# Nanobody recognition of ARAD1B14146p

The target is ARAD1B14146p, a Trichomonascaceae protein, with the sequence: MLRSAQHTRGAVTLFHSPASAVSRRLVELVKANYNNPAKQNFDIDITEDKPTPEQLKTLEGFTKDLSSRPLLVDWFHGRVASDEQQAKTILEKLVESKGE

The starting nanobody, numbered sequentially along its chain, is: DVQLVESGGGLVQPGGSLRLSCAASGRTFSDYSMGWFRQAPGKAREFVVAINALGRTLDAVSLEGRFTISRDNAKNTVYLQINSLRPEDTAVYYCASRRYGAISELRNPDSFAYWGQGTLVTVSS

A model of the two together, with the target as the first chain:
């Protein structure tokens, strides 16, 4: 009798490009959210890898802009962000869902 | 170029505990995920535990929580605490690292770019 992580957590992946200043700012934003105990109710991955074939298939349902970097993805809600303001909005919605 | 050096291996009795260390060279250690793998003679290398750059951990379920990873970014070091040691835990233990990476990829040794030389743990009956 195990409760799945999906019961209590969202899942976010940041597809990071180290050469991009915007992407580096998103890394810091993601780290700040994860290190805040009030915001630790969802899983966050940072990766410099390309999306897996399975991830690409899912992303095709979320956005047409699959090659943008940075790309921050909220897998459970189908939200994507490519800049800091969009990313803040996604992360804030995930925190609000935790509190509700 | 990252260099990893494991230490702390040795001979222990069944039921004992041991702490391994892995010192990493280079800058930006906080951007790296770290993993511990092990290989017994004649066997494939197997995943033990990992910790991503954010501090989230993943362990092999078959090891029943006896292996705990932690990191100290100020010292560029990752640790492996091994409790309730069993003879089947006898192996060479390897530290590995890569930049970031999804937590699920950290079970896969092919996802890691840098490896230490290993430290031997022997559990004698």
């Amino acid at each position: 009798m195990l409760r799945s992580a999906q019961h209590t957590r969202g899942a976010v992946t940041l597809f990071h490009s180290p050469a991009s200043a915007v992407s580096r700012r998103l890394v810091e934003l993601v780290k700040a959210n994860y290190n805040n105990p009030a915001k630790q109710n969802f899983d966050i991955d940072i990766t410099e890898d390309k999306p897996t074939p399975e991830q690409l298939k899912t992303l095709e349902g979320f956005t047409k802009d699959l090659s943008s970097r940075p790309l921050l993805v909220d897998w459970f809600h189908g939200r994507v962000a490519s800049d800091e303001q969009q990313a803040k909005t996604i992360l804030e919605k995930l925190v609000e869902s935790k509190g509700e | 170029d990252v260099q990893l050096v494991e230490s702390g291996g040795g001979l222990v009795q069944p039921g004992g505990s041991l702490r391994l260390s892995c010192a990493a060279s280079g800058r930006t250690f906080s951007d790296y995920s770290m993993g511990w793998f092990r290989q017994a003679p004649g066997k494939a290398r197997e995943f033990v535990v990992a910790i991503n750059a954010l501090g989230r951990t993943l362990d092999a379920v078959s090891l029943e929580g006896r292996f705990t990873i932690s990191r100290d970014n100020a010292k560029n070091t990752v640790y492996l605490q091994i409790n309730s040691l069993r003879p089947e835990d006898t192996a060479v233990y390897y530290c590995a690292s890569r930049r970031y990476g999804a937590i699920s990829e950290l079970r896969n040794p092919d996802s890691f770019a840098y490896w230490g030389q290993g430290t031997l743990v022997t559990v004698s009956s």

All structures and binding changes here are computed from predicted interfaces, and none is measured.

## 1. Positions 30 and 56

Swapping in isoleucine in place of both Ser30 and Arg56 is predicted to leave the nanobody a much weaker binder. In the starting design, Ser30 of CDR1 grazes the target's Lys31, while Arg56 of CDR2 forms a salt bridge with the target's Asp43. Isoleucine cannot pair with a carboxylate, which may help explain why the candidate has no reliably modelled pose. The starting design remains the running best.

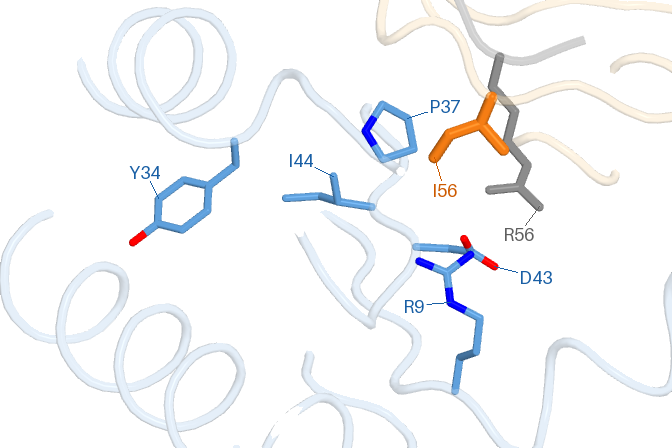
Isoleucine in place of Arg56 near target Tyr34, Asp43 and Ile44, with the old side chain gray, the new one orange and target residues blue. Dashes in these pictures mark polar contacts in a single prediction; the description keeps to bonds found in a majority of the models.

## 2. Positions 99 and 100

With lysine in place of Arg99 and arginine in place of Tyr100, predicted binding is far worse. In CDR3, Arg99 pairs with the target's Glu48, and Tyr100 rests against target His16, Ile46 and Glu48. The candidate's placement is uncertain. Lysine preserves the positive charge, so the likelier problem is exchanging an aromatic ring for a charged chain beside a hydrophobic residue.

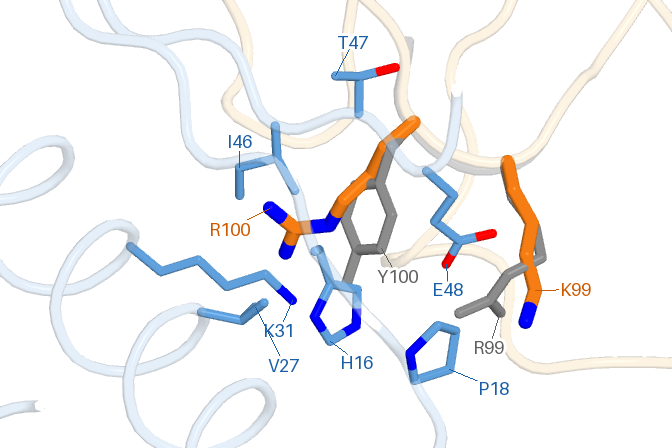
Lysine at 99 and arginine at 100, overlaid on the earlier pose near target His16, Ile46 and Glu48.

## 3. Positions 100 and 101

Asparagine in place of Tyr100, with lysine in place of Gly101, makes predicted binding much weaker. Gly101 hydrogen-bonds backbone to backbone with Ile46, on a target strand that the Tyr100 ring also touches. No dependable pose emerges. Asparagine offers little nonpolar surface, and a long lysine may disturb the close approach of the backbones.

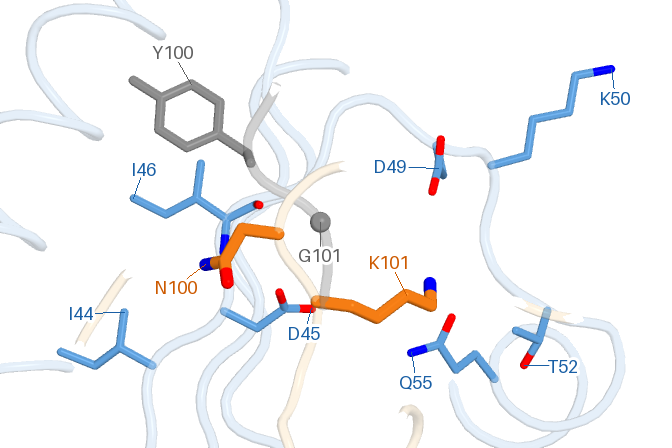
Asparagine at 100 and lysine at 101, with target Asp45, Ile46 and Asp49.

## 4. Positions 31 and 52

Phenylalanine in place of Asp31, with alanine in place of Asn52, greatly weakens predicted binding. The binder's Asp31 forms a salt bridge with the target's Lys31, whereas phenylalanine finds no steady partner. In CDR2, Asn52 brushes target Ile44 and Asp45; alanine instead meets target Tyr34, with the nanobody docked differently. That new contact apparently fails to make up for the lost charge pair and original arrangement.

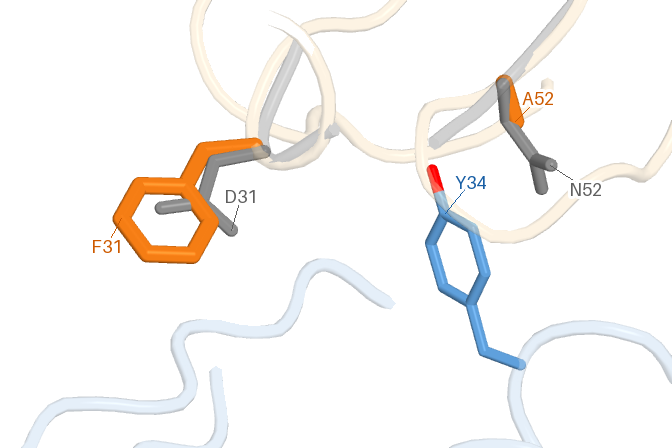
Phenylalanine at 31 and alanine at 52, with target Tyr34 and the old binder overlaid on the new pose.

## 5. Positions 98 and 100

Swapping in lysine in place of Arg98 and leucine in place of Tyr100 is expected to leave a far weaker binder. Arg98, in CDR3, makes a salt bridge with the target's Asp49. Lysine keeps the charge and leucine is hydrophobic, yet the model cannot place this candidate with confidence. The shape of the flat ring or of arginine's broad guanidinium group may matter too.

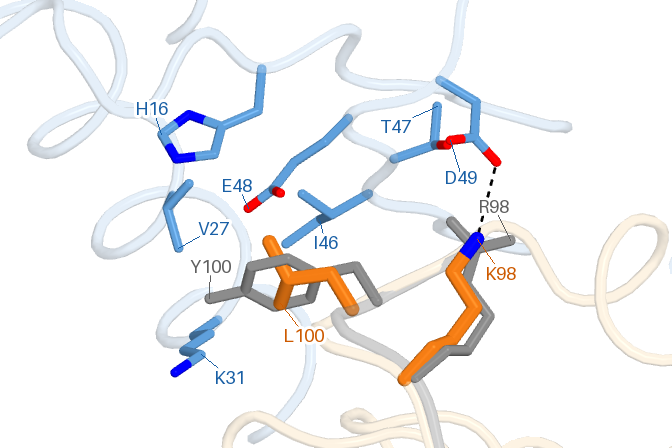
Lysine at 98 and leucine at 100, with target His16, Ile46, Glu48 and Asp49.

## 6. Positions 30 and 100

With arginine in place of Ser30 and lysine in place of Tyr100, computed binding is much worse. The docking is unresolved. Arginine puts a positive charge where serine skims the target's Lys31, inviting repulsion, while lysine removes the ring that covers target His16 and Ile46. Either could be responsible.

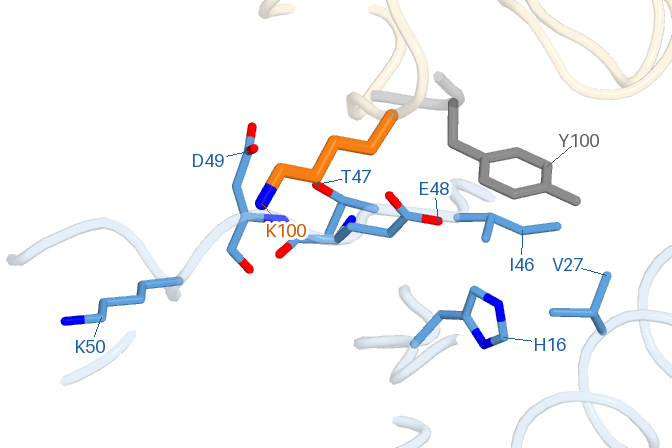
Lysine in place of Tyr100, overlaid on the earlier pose near target His16, Ile46 and Glu48.

## 7. Positions 54 and 98

Glutamine in place of Leu54, with asparagine in place of Arg98, makes predicted binding far weaker. Leu54 of CDR2 nestles among target Lys31, Tyr34, Ile44 and Ile46, a largely nonpolar patch that should suit an amide poorly. Short, neutral asparagine also cannot reproduce the salt bridge to target Asp49. No convincing complex results, and the starting design is still the running best.

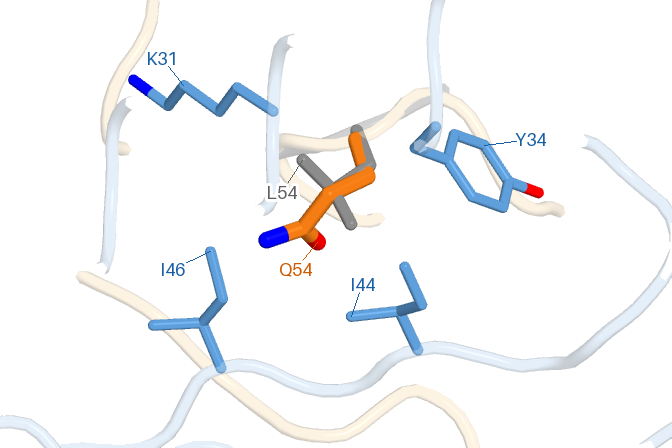
Glutamine in place of Leu54, overlaid on the earlier pose among target Lys31, Tyr34, Ile44 and Ile46.

## 8. Positions 101 and 102

Threonine in place of Gly101, with proline in place of Ala102, improves predicted binding. Threonine retains the backbone hydrogen bond with target Ile46 and adds a hydrogen bond to target Asp49. Where Ala102 lies against the target's Asp45, proline lies against its Thr47, and the ring may stiffen CDR3 in a useful shape.

The pose shifts as well. Binder Leu54 trades target Tyr34 for Asn35, gaining a hydrogen bond through its backbone. Binder Arg56 leaves target Asp43, so that salt bridge appears dispensable, and binder Asp31 comes near the like-charged target Glu28. Neither mutation can take sole credit, and both carry forward in the new running best.

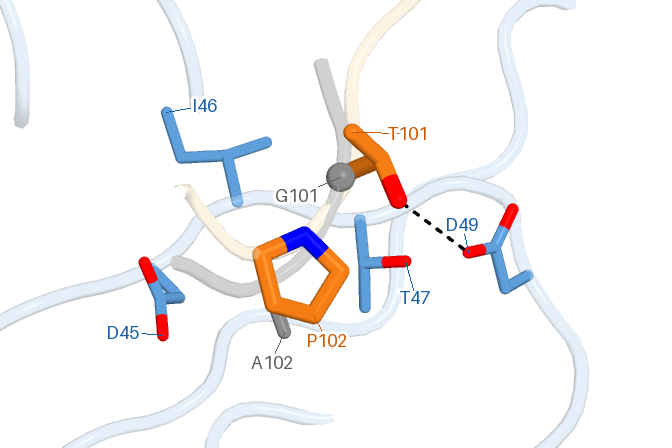
Threonine at 101 and proline at 102, with target Asp45, Ile46, Thr47 and Asp49.

## 9. Positions 54 and 100

Swapping in phenylalanine in place of Leu54 and glycine in place of Tyr100 is predicted to leave a much poorer binder. In the running best, Tyr100 touches target His16, Val27, Ile46, Thr47 and Glu48, and hydrogen-bonds to target Lys31. Glycine removes that whole side chain, while phenylalanine may crowd leucine's site between target Lys31, Asn35 and Ile46. The model settles on no trustworthy pose.

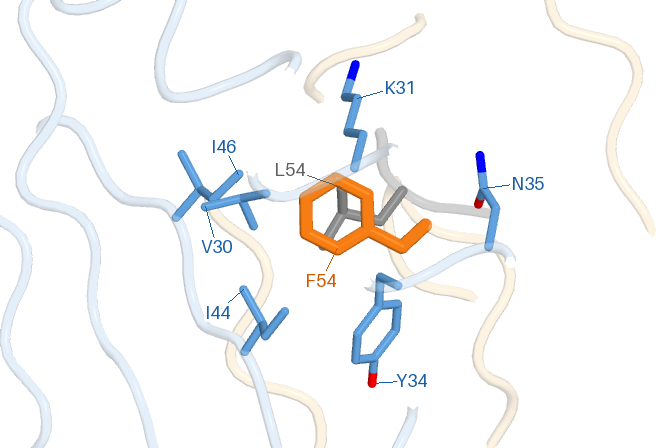
Phenylalanine in place of Leu54, with target Lys31, Tyr34, Asn35 and Ile46.

## 10. Positions 54 and 99

With tryptophan in place of Leu54 and threonine in place of Arg99, predicted binding is far worse. Tryptophan is hydrophobic but may be too large for the space beside target Lys31 and Ile46. Threonine gives up the charge that pairs with target Glu48. With the pose in doubt, both explanations remain tentative.

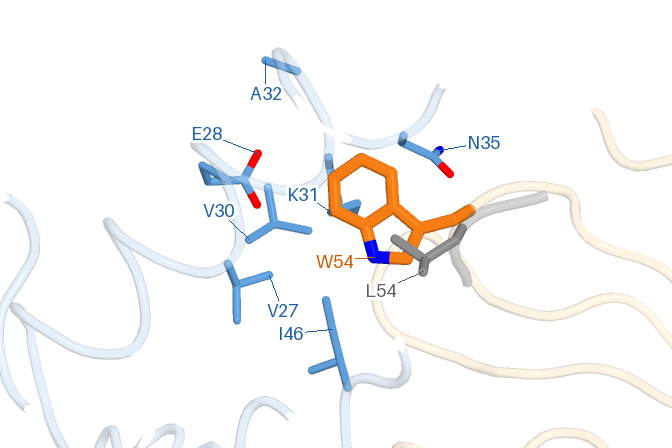
Tryptophan in place of Leu54, overlaid on the earlier pose near target Lys31, Asn35 and Ile46.

## 11. Positions 101 and 112

Glycine in place of Thr101, with methionine in place of Phe112, makes predicted binding stronger. The restored glycine keeps the backbone bond with target Ile46 but loses the hydrogen bond to target Asp49, and binder Tyr100 loses its contacts with target Thr47 and Glu48. Neither phenylalanine nor methionine at 112, in CDR3, steadily touches the target.

The contacts do not explain the gain, though they suggest that threonine's extra bond is unnecessary. This candidate becomes the running best, carrying Gly101, Pro102 and Met112.

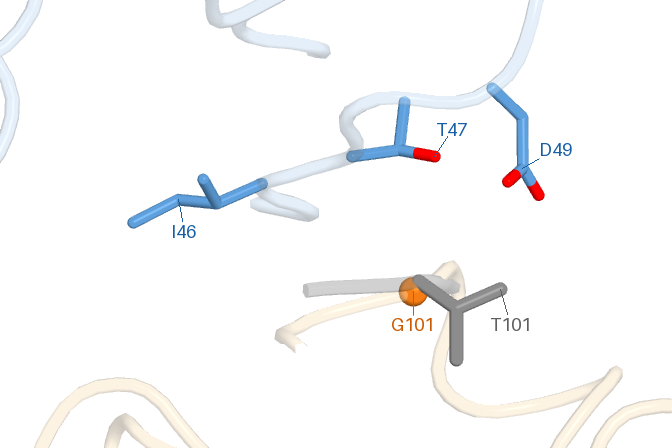
Glycine in place of Thr101, with target Ile46, Thr47 and Asp49.

## 12. Positions 31 and 101

Threonine in place of Asp31, with alanine in place of Gly101, sharply weakens predicted binding. The candidate cannot be docked reliably. Threonine removes a charge unfavorably close to target Glu28, but also the salt bridge to target Lys31. Since position 101 has already accommodated the larger threonine, the lost bridge is a more plausible cause than alanine's bulk.

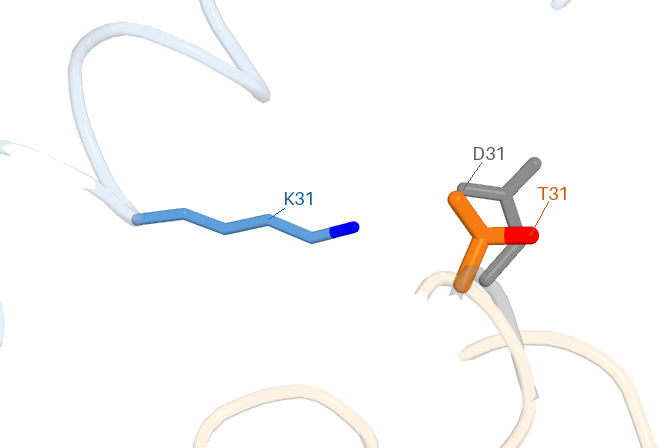
Threonine in place of Asp31, overlaid on the earlier pose beside target Lys31.

## 13. Positions 30 and 102

Swapping in asparagine in place of Ser30 and serine in place of Pro102 is expected to leave a far weaker binder. Asparagine keeps the backbone hydrogen bond that Ser30 now makes to target Lys31. Serine lies against target Asp45 instead of Thr47, and binder Tyr100 loses its hold on target Lys31. New contacts, including a salt bridge from binder Arg56 to target Asp45, apparently do not compensate. Without proline, the loop may be less well positioned.

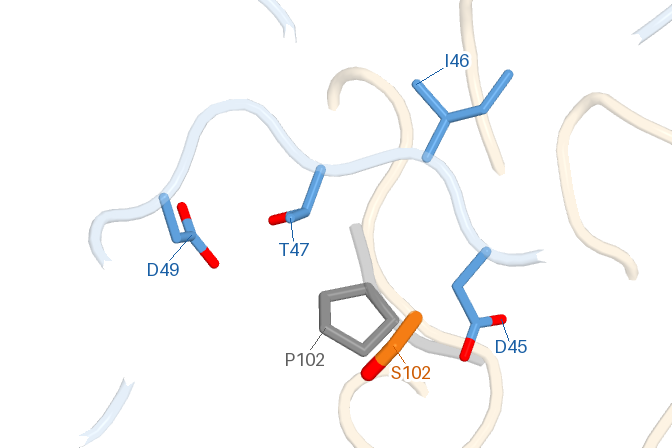
Serine in place of Pro102, with target Asp45, Ile46 and Thr47.

## 14. Positions 54 and 56

With phenylalanine in place of Leu54 and tyrosine in place of Arg56, computed binding is much worse. In the running best, Leu54 fits among target Lys31, Asn35, Ile44 and Ile46, while Arg56 hydrogen-bonds to target Asn35 and leans on Pro37. Two rigid rings may fit this surface poorly, although the candidate's pose is too uncertain to show a clash.

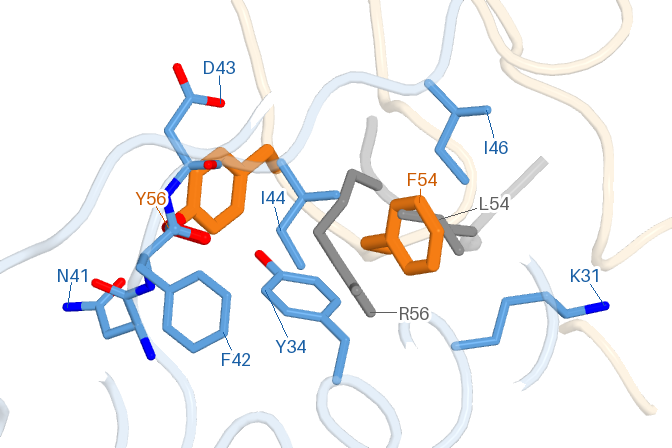
Phenylalanine at 54 and tyrosine at 56, with target Lys31, Tyr34, Asp43 and Ile44.

## 15. Positions 30 and 102

Aspartate in place of Ser30, with histidine in place of Pro102, makes predicted binding far weaker. Aspartate retains the backbone bond to target Lys31. Histidine keeps proline's contact with target Thr47, reaches target Phe15 and hydrogen-bonds to target Gln55. These added contacts leave the decline unexplained. Loss of proline's backbone constraint is one possibility, and the new charge at 30 is another.

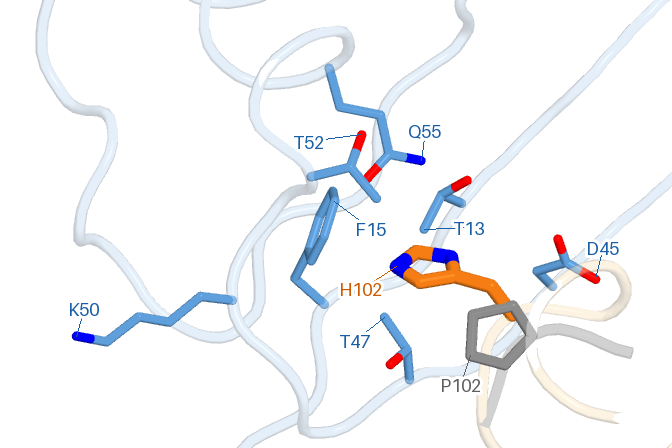
Histidine in place of Pro102, with target Phe15, Thr47 and Gln55.

## 16. Positions 30 and 100

Histidine in place of Ser30, with serine in place of Tyr100, greatly weakens predicted binding. No well-defined pose is found. Serine has a hydroxyl but is probably too short to reach target Lys31 as tyrosine does, or to cover target His16, Val27 and Ile46. Histidine's contribution beside that same lysine cannot be separated out.

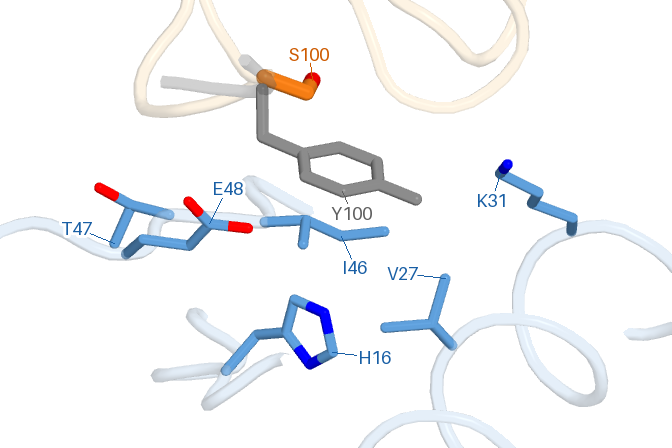
Serine in place of Tyr100, overlaid on the earlier pose near target His16, Val27, Lys31 and Ile46.

## 17. Positions 100 and 102

Swapping in phenylalanine in place of Tyr100 and serine in place of Pro102 is predicted to leave a much weaker binder. Phenylalanine still covers target His16, Val27 and Ile46 and also meets Glu48, but lacks the hydroxyl to bond with target Lys31. Binder Ser30 loses its bond to that lysine too, and Ser102 again touches target Asp45 instead of Thr47. The ring seems to preserve docking, but because Ser102 also appears in the much weaker candidate 13, the hydroxyl's value is unclear.

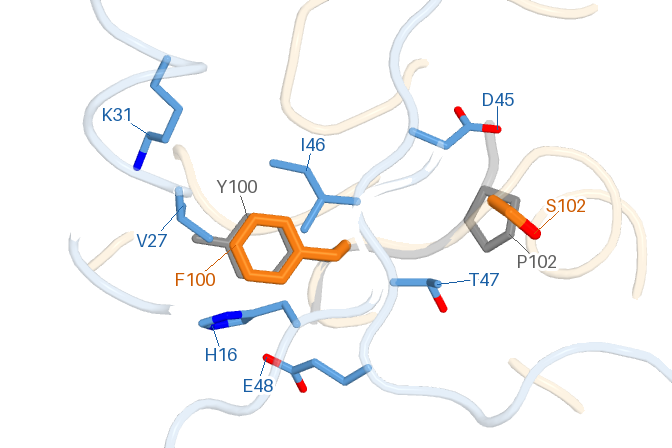
Phenylalanine at 100 and serine at 102, with target His16, Val27, Lys31, Asp45 and Thr47.

## 18. Positions 100 and 102

With asparagine in place of Tyr100 and leucine in place of Pro102, predicted binding is far worse. Asparagine removes the ring from target His16, Val27 and Ile46. Leucine offers nonpolar surface near target Thr47 but cannot constrain the backbone as proline does. The placement is again unreliable, and the running best stands.

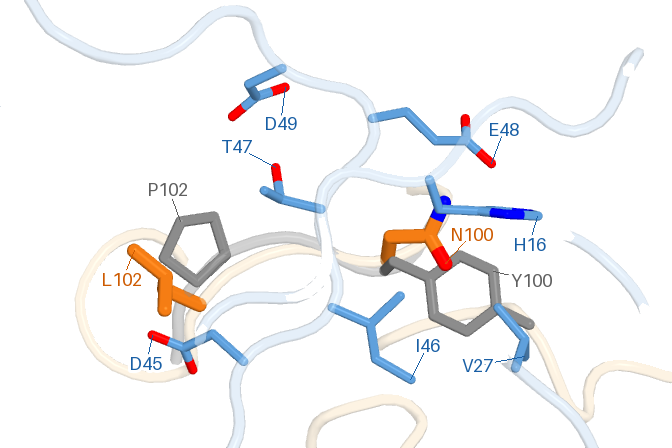
Asparagine at 100 and leucine at 102, overlaid on the earlier pose near target His16, Val27, Ile46 and Thr47.

## What the target wants from a binder

The overall best is candidate 11, with proline in place of Ala102 and methionine in place of Phe112. Its interface is confidently modelled, and its predicted binding is far better than that of the starting design.

Its sequence is: DVQLVESGGGLVQPGGSLRLSCAASGRTFSDYSMGWFRQAPGKAREFVVAINALGRTLDAVSLEGRFTISRDNAKNTVYLQINSLRPEDTAVYYCASRRYGPISELRNPDSMAYWGQGTLVTVSS

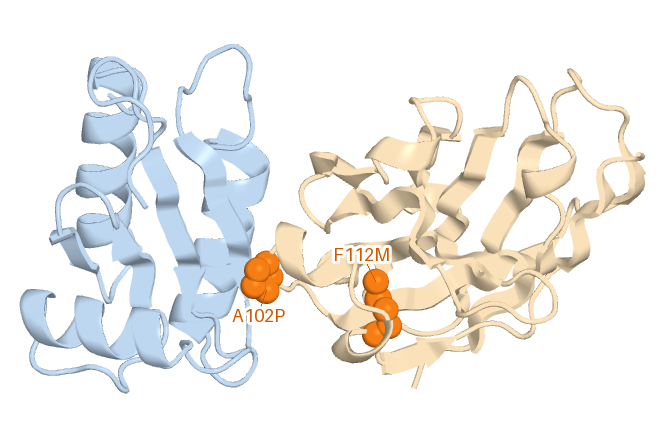
The final complex, with the target pale blue, the binder pale orange and side chains that differ from the start as orange spheres.

Every candidate carries two mutations, so preferences at single positions are inferences. The predictions favor a CDR3 that lies along the target's strand, with the backbones of binder Gly101 and Ile103 bonding to target Ile46 and Asp45, and binder Pro102 against target Thr47. Threonine is also tolerated at 101, and the role of Met112 is unresolved.

Two binder side chains appear to anchor the nonpolar contact around target Ile46: the aromatic Tyr100, which also bonds to target Lys31, and the medium-sized aliphatic Leu54. Around them, the predictions favor complementary charges, with binder Asp31, Arg98 and Arg99 facing target Lys31, Asp49 and Glu48, respectively. At the rim, they favor keeping the binder's small Ser30 and its Arg56, which bonds to target Asn35.

The changes to avoid, on these predictions, are removing the ring at 100, putting a polar or bulky aromatic residue at 54, breaking those three charge pairs, and giving up proline at 102, even for a side chain that makes more contacts.